# Mutating an antibody Fv against a LuxR-related regulator

The target is a LuxR C-terminal-related transcriptional regulator from Actinomycetota, possibly just one domain of the protein. Its site combines helical residues, basic, aromatic and acidic, with neighbouring loops. The binder is an antibody Fv, numbered sequentially along each chain rather than by an antibody convention. All structures and binding effects here are computed predictions, not measurements.

Target sequence: MPEPLLEPLSESETRLLRYLPTNLSVPEIAEELYVAASTAKTHVKHIYGKLGVHSRAEAVERARALGLLAPSSLERR

Starting design: VH: EVQLVESGGGLVQPGGSLRLSCAASGFTYSPLSMHWVRQAPGKGLEWVASIRMIDGITYYADSVKGRFTISADTSKNTAYLQMNSLRAEDTAVYYCARTDYYEYTGRLRYYWGQGTLVTVSS VL: DIQMTQSPSSLSASVGDRVTITCRASQSIDNSLAWYQQKPGKAPKLLIYSASKLQSGVPSRFSGSRSGTDFTLTISSLQPEDFATYYCQQRYRPPPTFGQGTKVEIK

Predicted starting complex, target first:
Amino acid sequence: MPEPLLEPLSESETRLLRYLPTNLSVPEIAEELYVAASTAKTHVKHIYGKLGVHSRAEAVERARALGLLAPSSLERR
Amino acid sequence: EVQLVESGGGLVQPGGSLRLSCAASGFTYSPLSMHWVRQAPGKGLEWVASIRMIDGITYYADSVKGRFTISADTSKNTAYLQMNSLRAEDTAVYYCARTDYYEYTGRLRYYWGQGTLVTVSS
Amino acid sequence: DIQMTQSPSSLSASVGDRVTITCRASQSIDNSLAWYQQKPGKAPKLLIYSASKLQSGVPSRFSGSRSGTDFTLTISSLQPEDFATYYCQQRYRPPPTFGQGTKVEIK
């Protein structure tokens, strides 16, 4: 059984994570979620911290490995 | 080439119902959100309803809350607006709009259909 | 609700003029503002998103800017095809409200 995260993602962080595979900037994700850009940036920091990563690409890769993202239907080659 | 096509408009009596459809074609990705925006004859734009696709959360203008329902069928690439208890002030052209993430090749973010007319009159 | 106050409600201008349209938000909306162009009988067309970013295919004579809660759409040299009605919309909080519109007419 893979080791679960020591600190799970919040609902807000999980919601934001689902946008990270897209080409949207963090402020553009904030617009879709109806949150302030500063709030979205904070959620991104917390996601990176909880996943143990330092970049958006790493966050997506780690999240897929942990089963936190569905195989993406948003992605095209 | 991407396309949004609204259908289901027409003439209806007050208190009646209509269901609008917005069929999407040519899109590479699933939408981020779908919207209905209306424009009464000679008037400005008024947002009506939205659905956020990641979690299905819906939002409604106060003027339509309780009477209109937005929904989407991702398998058919179609959004709907069920309109009940229609009133004369609901008379408008109804536009479907789609928020997408910017595509490398197209770089379009917001798409609009050409609208469908709803007339509520005795 | 966030009110979007658009001014002027109409203006007359000549080809080649610099045109400025202003939209004021009743509270902070960050950069979550869009500008649309609408010609009679047609759907609105997105010009500017995120306050200042030009949508693909929109001529570079269009630009958007922000100062606090005041947002400006500028057309640097008006062309015959630019006579239309322009709307702002905030996309920061539901309801994502529109301004009242500005009609740009030929002088």

In the starting model, heavy CDR-H1 and CDR-H2 reach the target's Arg15, Arg18 and Tyr19, while CDR-H3 lies against its Thr22, Leu24 and Leu74. Both chains approach the target's acidic cluster of Glu28, Glu31 and Glu32, and light CDR-L3 touches its Tyr34 and Ala36. Binder residues are always marked heavy or light, and each trial modifies the running best.

## 1. Heavy Leu32Tyr and light Arg91Glu

Heavy Leu32Tyr with light Arg91Glu comes out far behind in the prediction. Heavy Leu32, in CDR-H1, packs against the target's Tyr19, Leu24 and Glu32, and light Arg91, in CDR-L3, forms a salt bridge with its Glu31. The variant has no reliable pose to inspect. Tyrosine may crowd the leucine's space, and glutamate would bring like charge to an acidic surface, but either could be responsible. The starting design stays.

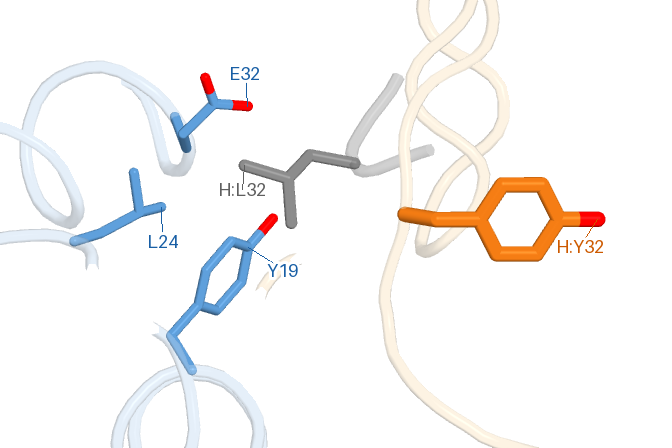
Heavy Leu32Tyr near the target's Tyr19, Leu24 and Glu32, with the old side chain gray, the new one orange and target residues blue. Throughout, dashed lines are the polar contacts of just the one model drawn; a bond that most other predictions lack is treated as absent in the text.

## 2. Heavy Thr99Arg

With heavy Thr99Arg, predicted affinity is higher. The threonine, at the base of CDR-H3, only grazes the target's Glu32, whereas arginine forms a salt bridge with its Glu31. The pose shifts: heavy Pro31 settles against the target's Tyr19 and Thr22, and heavy Tyr110 loses its hydrogen bond to the target's Glu31. A long, positive side chain plausibly pays here by reaching carboxylates that threonine cannot. This becomes the running best.

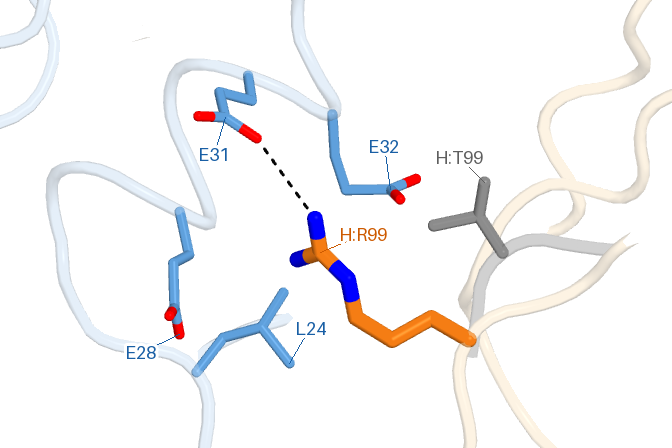
Heavy Thr99Arg with the target's Leu24, Glu28, Glu31 and Glu32.

## 3. Heavy Ser30Ile and light Tyr92Arg

Combining heavy Ser30Ile and light Tyr92Arg puts the design ahead in the prediction. In CDR-H1, the serine makes no consistent contact, while isoleucine offers a hydrophobic surface to the target's Leu74. In CDR-L3, the tyrosine only brushes the target's Tyr34 and Ala36, while arginine lies against its Val35 and Ala36.

Elsewhere, heavy Arg52 gains a hydrogen bond to the backbone of the target's Glu32, and heavy Pro31 loses its recent packing. Closer fit at either mutated position could explain the gain, and both mutations are carried forward.

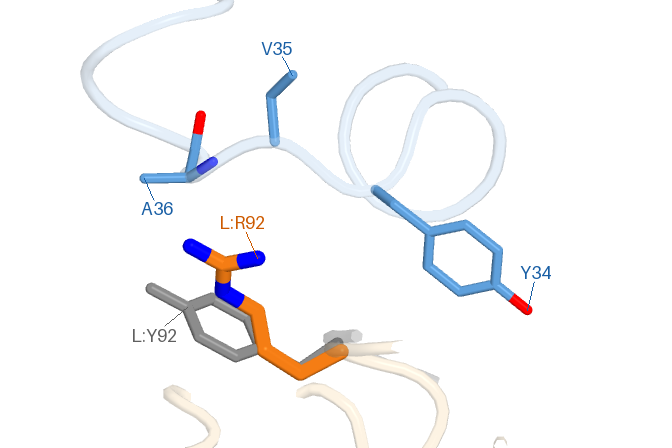
Light Tyr92Arg beside the target's Tyr34, Val35 and Ala36.

## 4. Heavy Tyr59Val and light Arg92Leu

For heavy Tyr59Val plus light Arg92Leu, predicted affinity is much lower. Heavy Tyr59, in CDR-H2, rests against the target's Tyr34, and light Arg92 covers the adjoining Val35 and Ala36. No trustworthy pose emerges for the variant. Both replacements are shorter, so they may leave this target loop poorly supported, though their effects cannot be separated. Neither is kept.

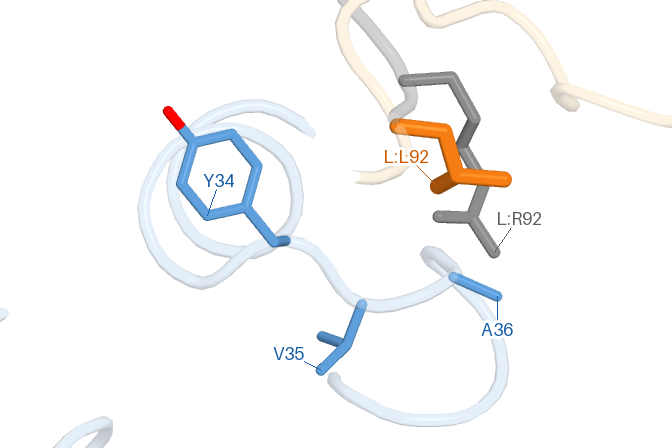
Light Arg92Leu and the target's Tyr34, Val35 and Ala36.

## 5. Heavy Arg99Thr

Heavy Arg99Thr, a reversion, comes out behind in the prediction. In the running best, the arginine forms salt bridges with the target's Glu31 and Glu32; threonine is left just skimming Glu32. This single mutation mirrors trial 2 in a different background, strengthening the inference that a positive charge reaching the acidic cluster helps. The arginine stays.

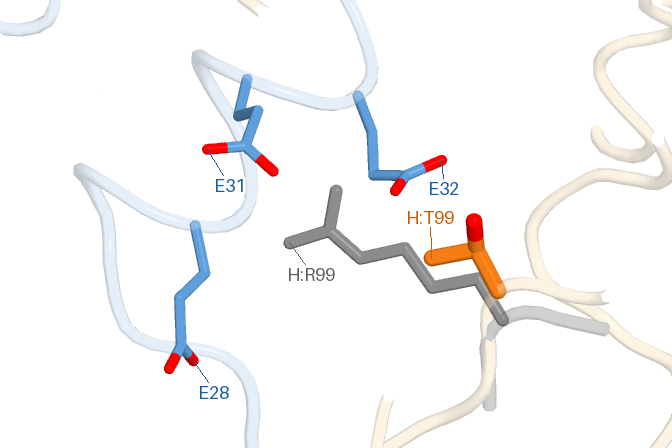
Heavy Arg99Thr alongside the target's Glu28, Glu31 and Glu32.

## 6. Heavy Tyr104Gly and light Arg91Lys

Heavy Tyr104Gly together with light Arg91Lys gives higher predicted affinity. Heavy position 104, in CDR-H3, has no persistent target contact with either residue. Light Lys91 keeps the positive charge but gives up the arginine's salt bridge and packing with the target's Glu31, only grazing Glu31 and Tyr34. Meanwhile, heavy Arg99 trades the target's Glu31 for Glu28 as a salt-bridge partner.

These contacts do not explain the gain. Glycine might let the loop relax, or lysine might ease crowding among arginines, but neither is tested alone. The pair enters the running best.

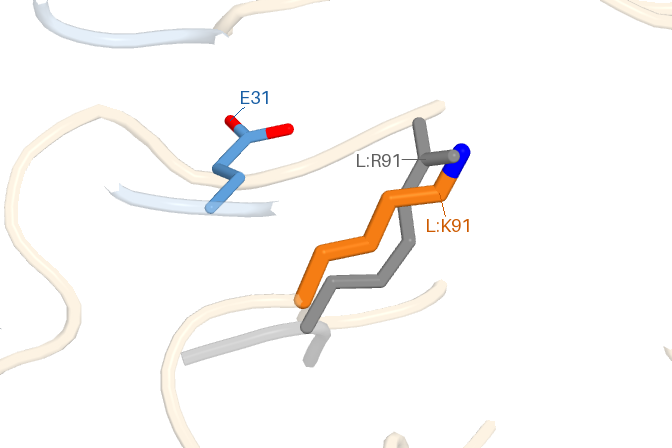
Light Arg91Lys with the target's Glu31.

## 7. Light Asn31Thr

Light Asn31Thr leaves predicted affinity essentially unchanged. This CDR-L1 asparagine makes only marginal contact with the target's Glu31, and threonine makes no lasting contact. Exchanging small polar residues at the rim seems to matter little, and the running best stands.

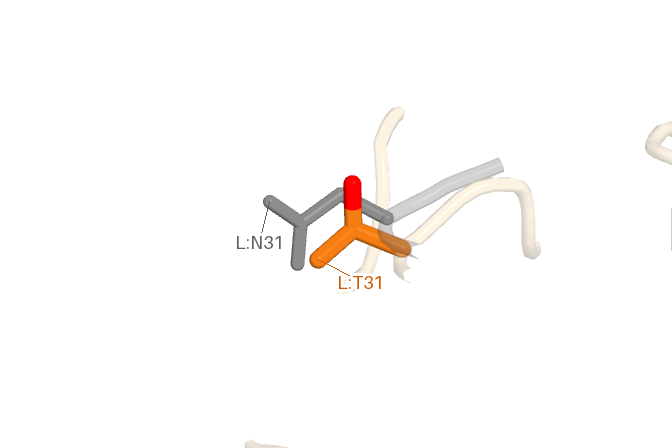
Light Asn31Thr, with no target residue close enough to be drawn.

## 8. Heavy Ile54Val and heavy Glu103Gly

Heavy Ile54Val and heavy Glu103Gly together come out level in the prediction. In CDR-H2, valine preserves the isoleucine's backbone hydrogen bond to the target's Arg18 and its packing on Arg18 and Tyr19. It loses the target's Arg15 but picks up Leu74, while heavy Asp55 now packs against that Arg15 and heavy Ile30 against that Leu74.

In CDR-H3, glutamate and glycine alike scarcely reach the target's Asn23. The contacts seem to be redistributed without net benefit, and neither mutation is adopted.

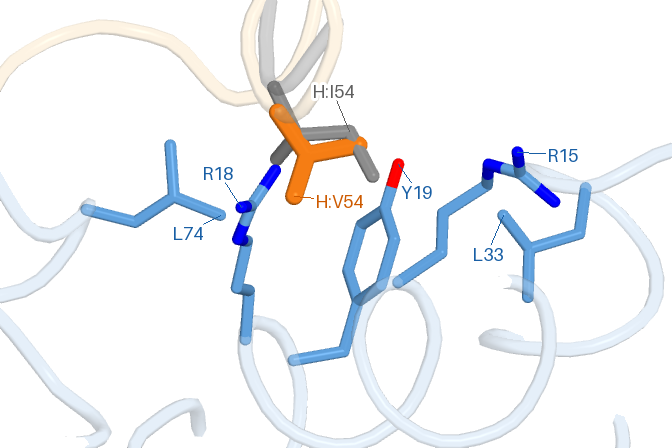
Heavy Ile54Val among the target's Arg15, Arg18, Tyr19, Leu33 and Leu74.

## 9. Heavy Leu32Tyr and light Ser32Asp

Pairing heavy Leu32Tyr with light Ser32Asp sends predicted affinity far lower. Heavy Leu32 sits against the target's Tyr19 and Leu24, and light Ser32, in CDR-L1, hydrogen-bonds to its Glu31. The variant cannot be placed with confidence. Aspartate would set one carboxylate against another, and tyrosine again adds bulk. As in trial 1, the tyrosine arrives with a new acid, so its own cost is unresolved. Both are dropped.

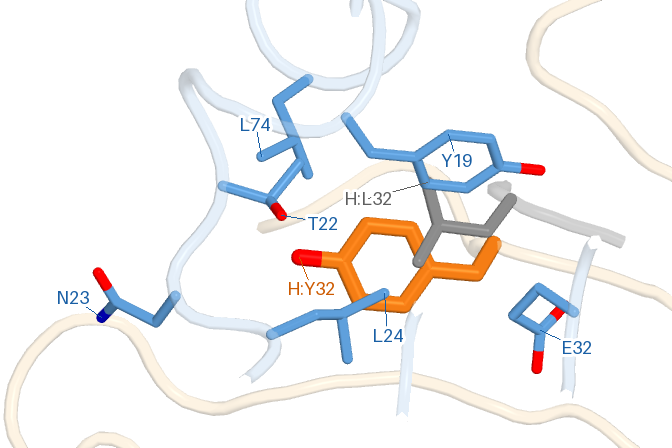
Heavy Leu32Tyr with the target's Tyr19, Thr22, Leu24 and Glu32.

## 10. Heavy Leu32His and heavy Tyr102Leu

The variant with heavy Leu32His and heavy Tyr102Leu falls far behind in the prediction. Histidine retains the leucine's contacts with the target's Tyr19 and Leu24, while heavy position 102, in CDR-H3, loses a faint touch on its Asn23. Heavy Tyr101 also leaves the target's Leu74, and heavy Arg99 swaps the target's Glu28 for Glu31.

Those changes look modest for so large a loss. A polar ring may suit the hydrophobic patch poorly, or heavy Tyr102 may help shape its loop. The running best is unchanged.

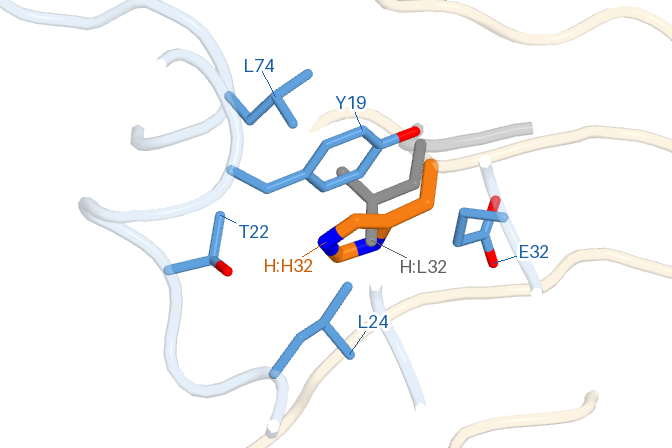
Heavy Leu32His near the target's Tyr19, Leu24 and Glu32.

## 11. Heavy Arg99Ala and light Ser32Tyr

With heavy Arg99Ala and light Ser32Tyr, predicted affinity drops sharply. Alanine forfeits the arginine's salt bridges to the target's Glu28 and Glu32. The new light tyrosine still packs on the target's Glu31, but hydrogen-bonds to the backbone of its Pro27 instead. Heavy Arg109 also loses its salt bridge to the target's Glu28.

Weaker charge pairing is a likely contributor, consistent with trial 5, though the tyrosine may add its own penalty. Neither mutation is retained.

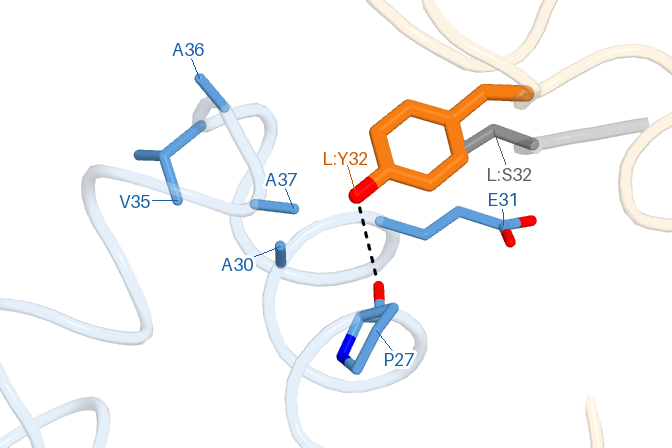
Light Ser32Tyr beside the target's Pro27, Ala30 and Glu31.

## 12. Light Arg93Glu

Light Arg93Glu makes no appreciable difference to predicted affinity. Either side chain, here in CDR-L3, only brushes the target's Tyr34. Even a charge reversal is tolerated, presumably because this position does not engage the target's glutamates. The running best keeps its arginine.

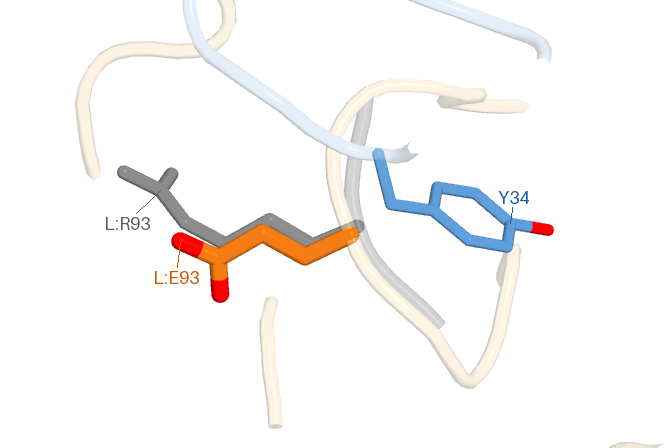
Light Arg93Glu next to the target's Tyr34.

## 13. Heavy Ser33Tyr and light Ser32Arg

Heavy Ser33Tyr combined with light Ser32Arg ends up far behind in the prediction. The serines hydrogen-bond to the acidic cluster, heavy Ser33 in CDR-H1 to the target's Glu32 and light Ser32 to its Glu31. The variant yields no dependable pose. Both replacements are much larger, suggesting that one or both positions lack room, even for a complementary charge. Both serines stay.

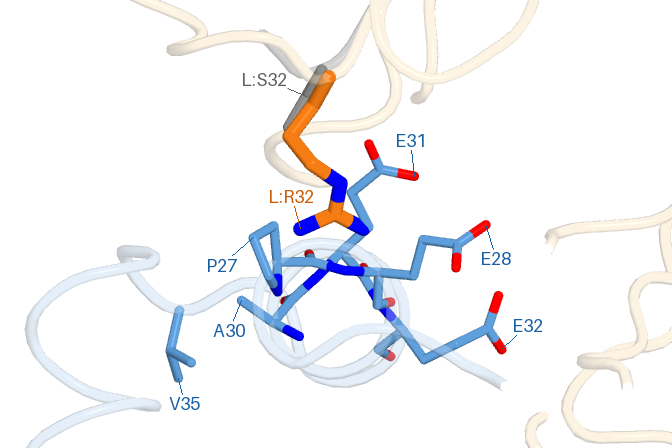
Light Ser32Arg, with the variant laid onto the earlier design's pose, near the target's Pro27, Glu28, Glu31 and Glu32.

## 14. Heavy Tyr102Val and light Pro94Val

Predicted affinity for heavy Tyr102Val with light Pro94Val is far lower. Heavy Val102 loses the tyrosine's slight contact with the target's Asn23, while light Val94, in CDR-L3, packs on its Tyr34 as proline does. Elsewhere, heavy Leu108 moves against the target's Leu24 and Glu28, heavy Leu32 leaves that Leu24, and heavy Ser33 loses its hydrogen bond to the target's Glu32.

The rearrangement suggests altered loop geometry, from losing either the aromatic ring or proline's backbone constraint. The pair is set aside.

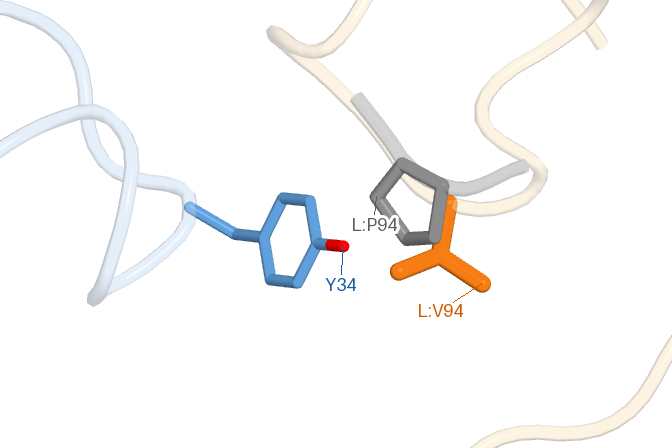
Light Pro94Val and the target's Tyr34.

## 15. Heavy Ile30Val

Heavy Ile30Val comes out about even in the prediction. In the running best, the isoleucine now only grazes the target's Leu74 and Arg76, and valine similarly skims Leu74. Heavy Arg99 adds a salt bridge to the target's Glu31 without evident benefit. One methyl group seems unimportant at this edge, and isoleucine remains.

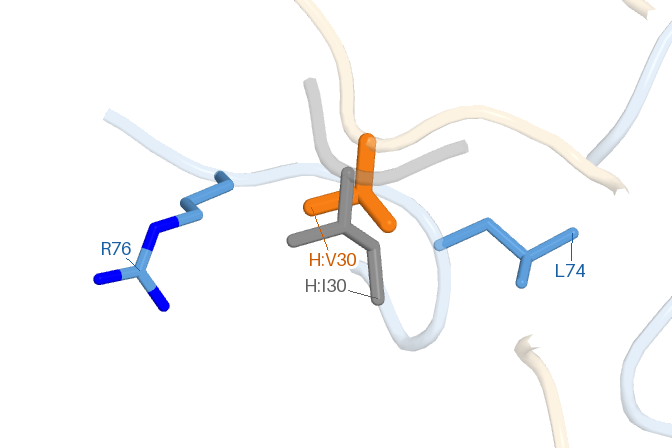
Heavy Ile30Val near the target's Leu74 and Arg76.

## The best design and what the target wants

The best design overall is the one from trial 6, carrying heavy Ser30Ile, Thr99Arg and Tyr104Gly with light Arg91Lys and Tyr92Arg. Its predicted affinity is much higher than the starting design's, although confidence in the modelled interface is only moderate.

Final design: VH: EVQLVESGGGLVQPGGSLRLSCAASGFTYIPLSMHWVRQAPGKGLEWVASIRMIDGITYYADSVKGRFTISADTSKNTAYLQMNSLRAEDTAVYYCARRDYYEGTGRLRYYWGQGTLVTVSS VL: DIQMTQSPSSLSASVGDRVTITCRASQSIDNSLAWYQQKPGKAPKLLIYSASKLQSGVPSRFSGSRSGTDFTLTISSLQPEDFATYYCQQKRRPPPTFGQGTKVEIK

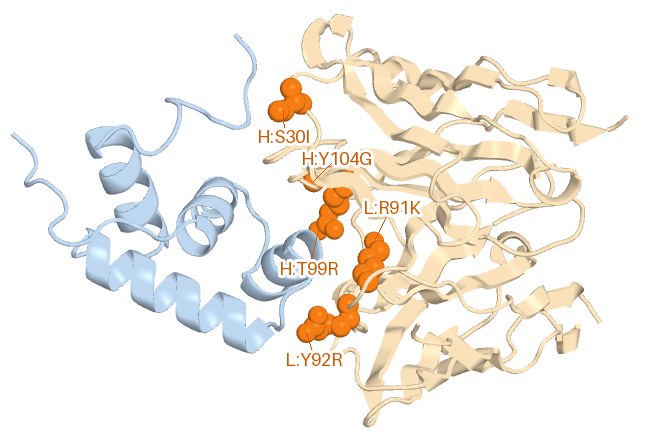
The whole final complex, with the target pale blue, the binder pale orange and side chains that differ from the start as orange spheres.

The predictions most clearly favor a long, positive side chain at heavy 99, reaching the target's Glu28, Glu31 and Glu32 cluster. Heavy Arg109 adds charge pairing there, while small hydroxyl side chains at heavy 33 and light 32 supply close hydrogen bonds.

Around that cluster, the favored model uses aliphatic heavy Leu32 and Ile54 against the target's Tyr19, and aromatic heavy Tyr101 against its Thr22 and Leu74. Heavy Asp55 pairs with the target's Arg15. Heavy Tyr59, light Pro94 and light Arg92 cover the target loop from Tyr34 to Ala36.

The predictions argue against acids facing the glutamates, bulky replacements for the hydrogen-bonding serines, rings at heavy 32, and aliphatic replacements for heavy Tyr102. Shortening the residues over the target's Tyr34 loop or replacing light Pro94 also looks risky, though all these cautions rest on paired mutations. Light 31, light 93 and heavy 30 tolerate the single substitutions tried, with no predicted gain.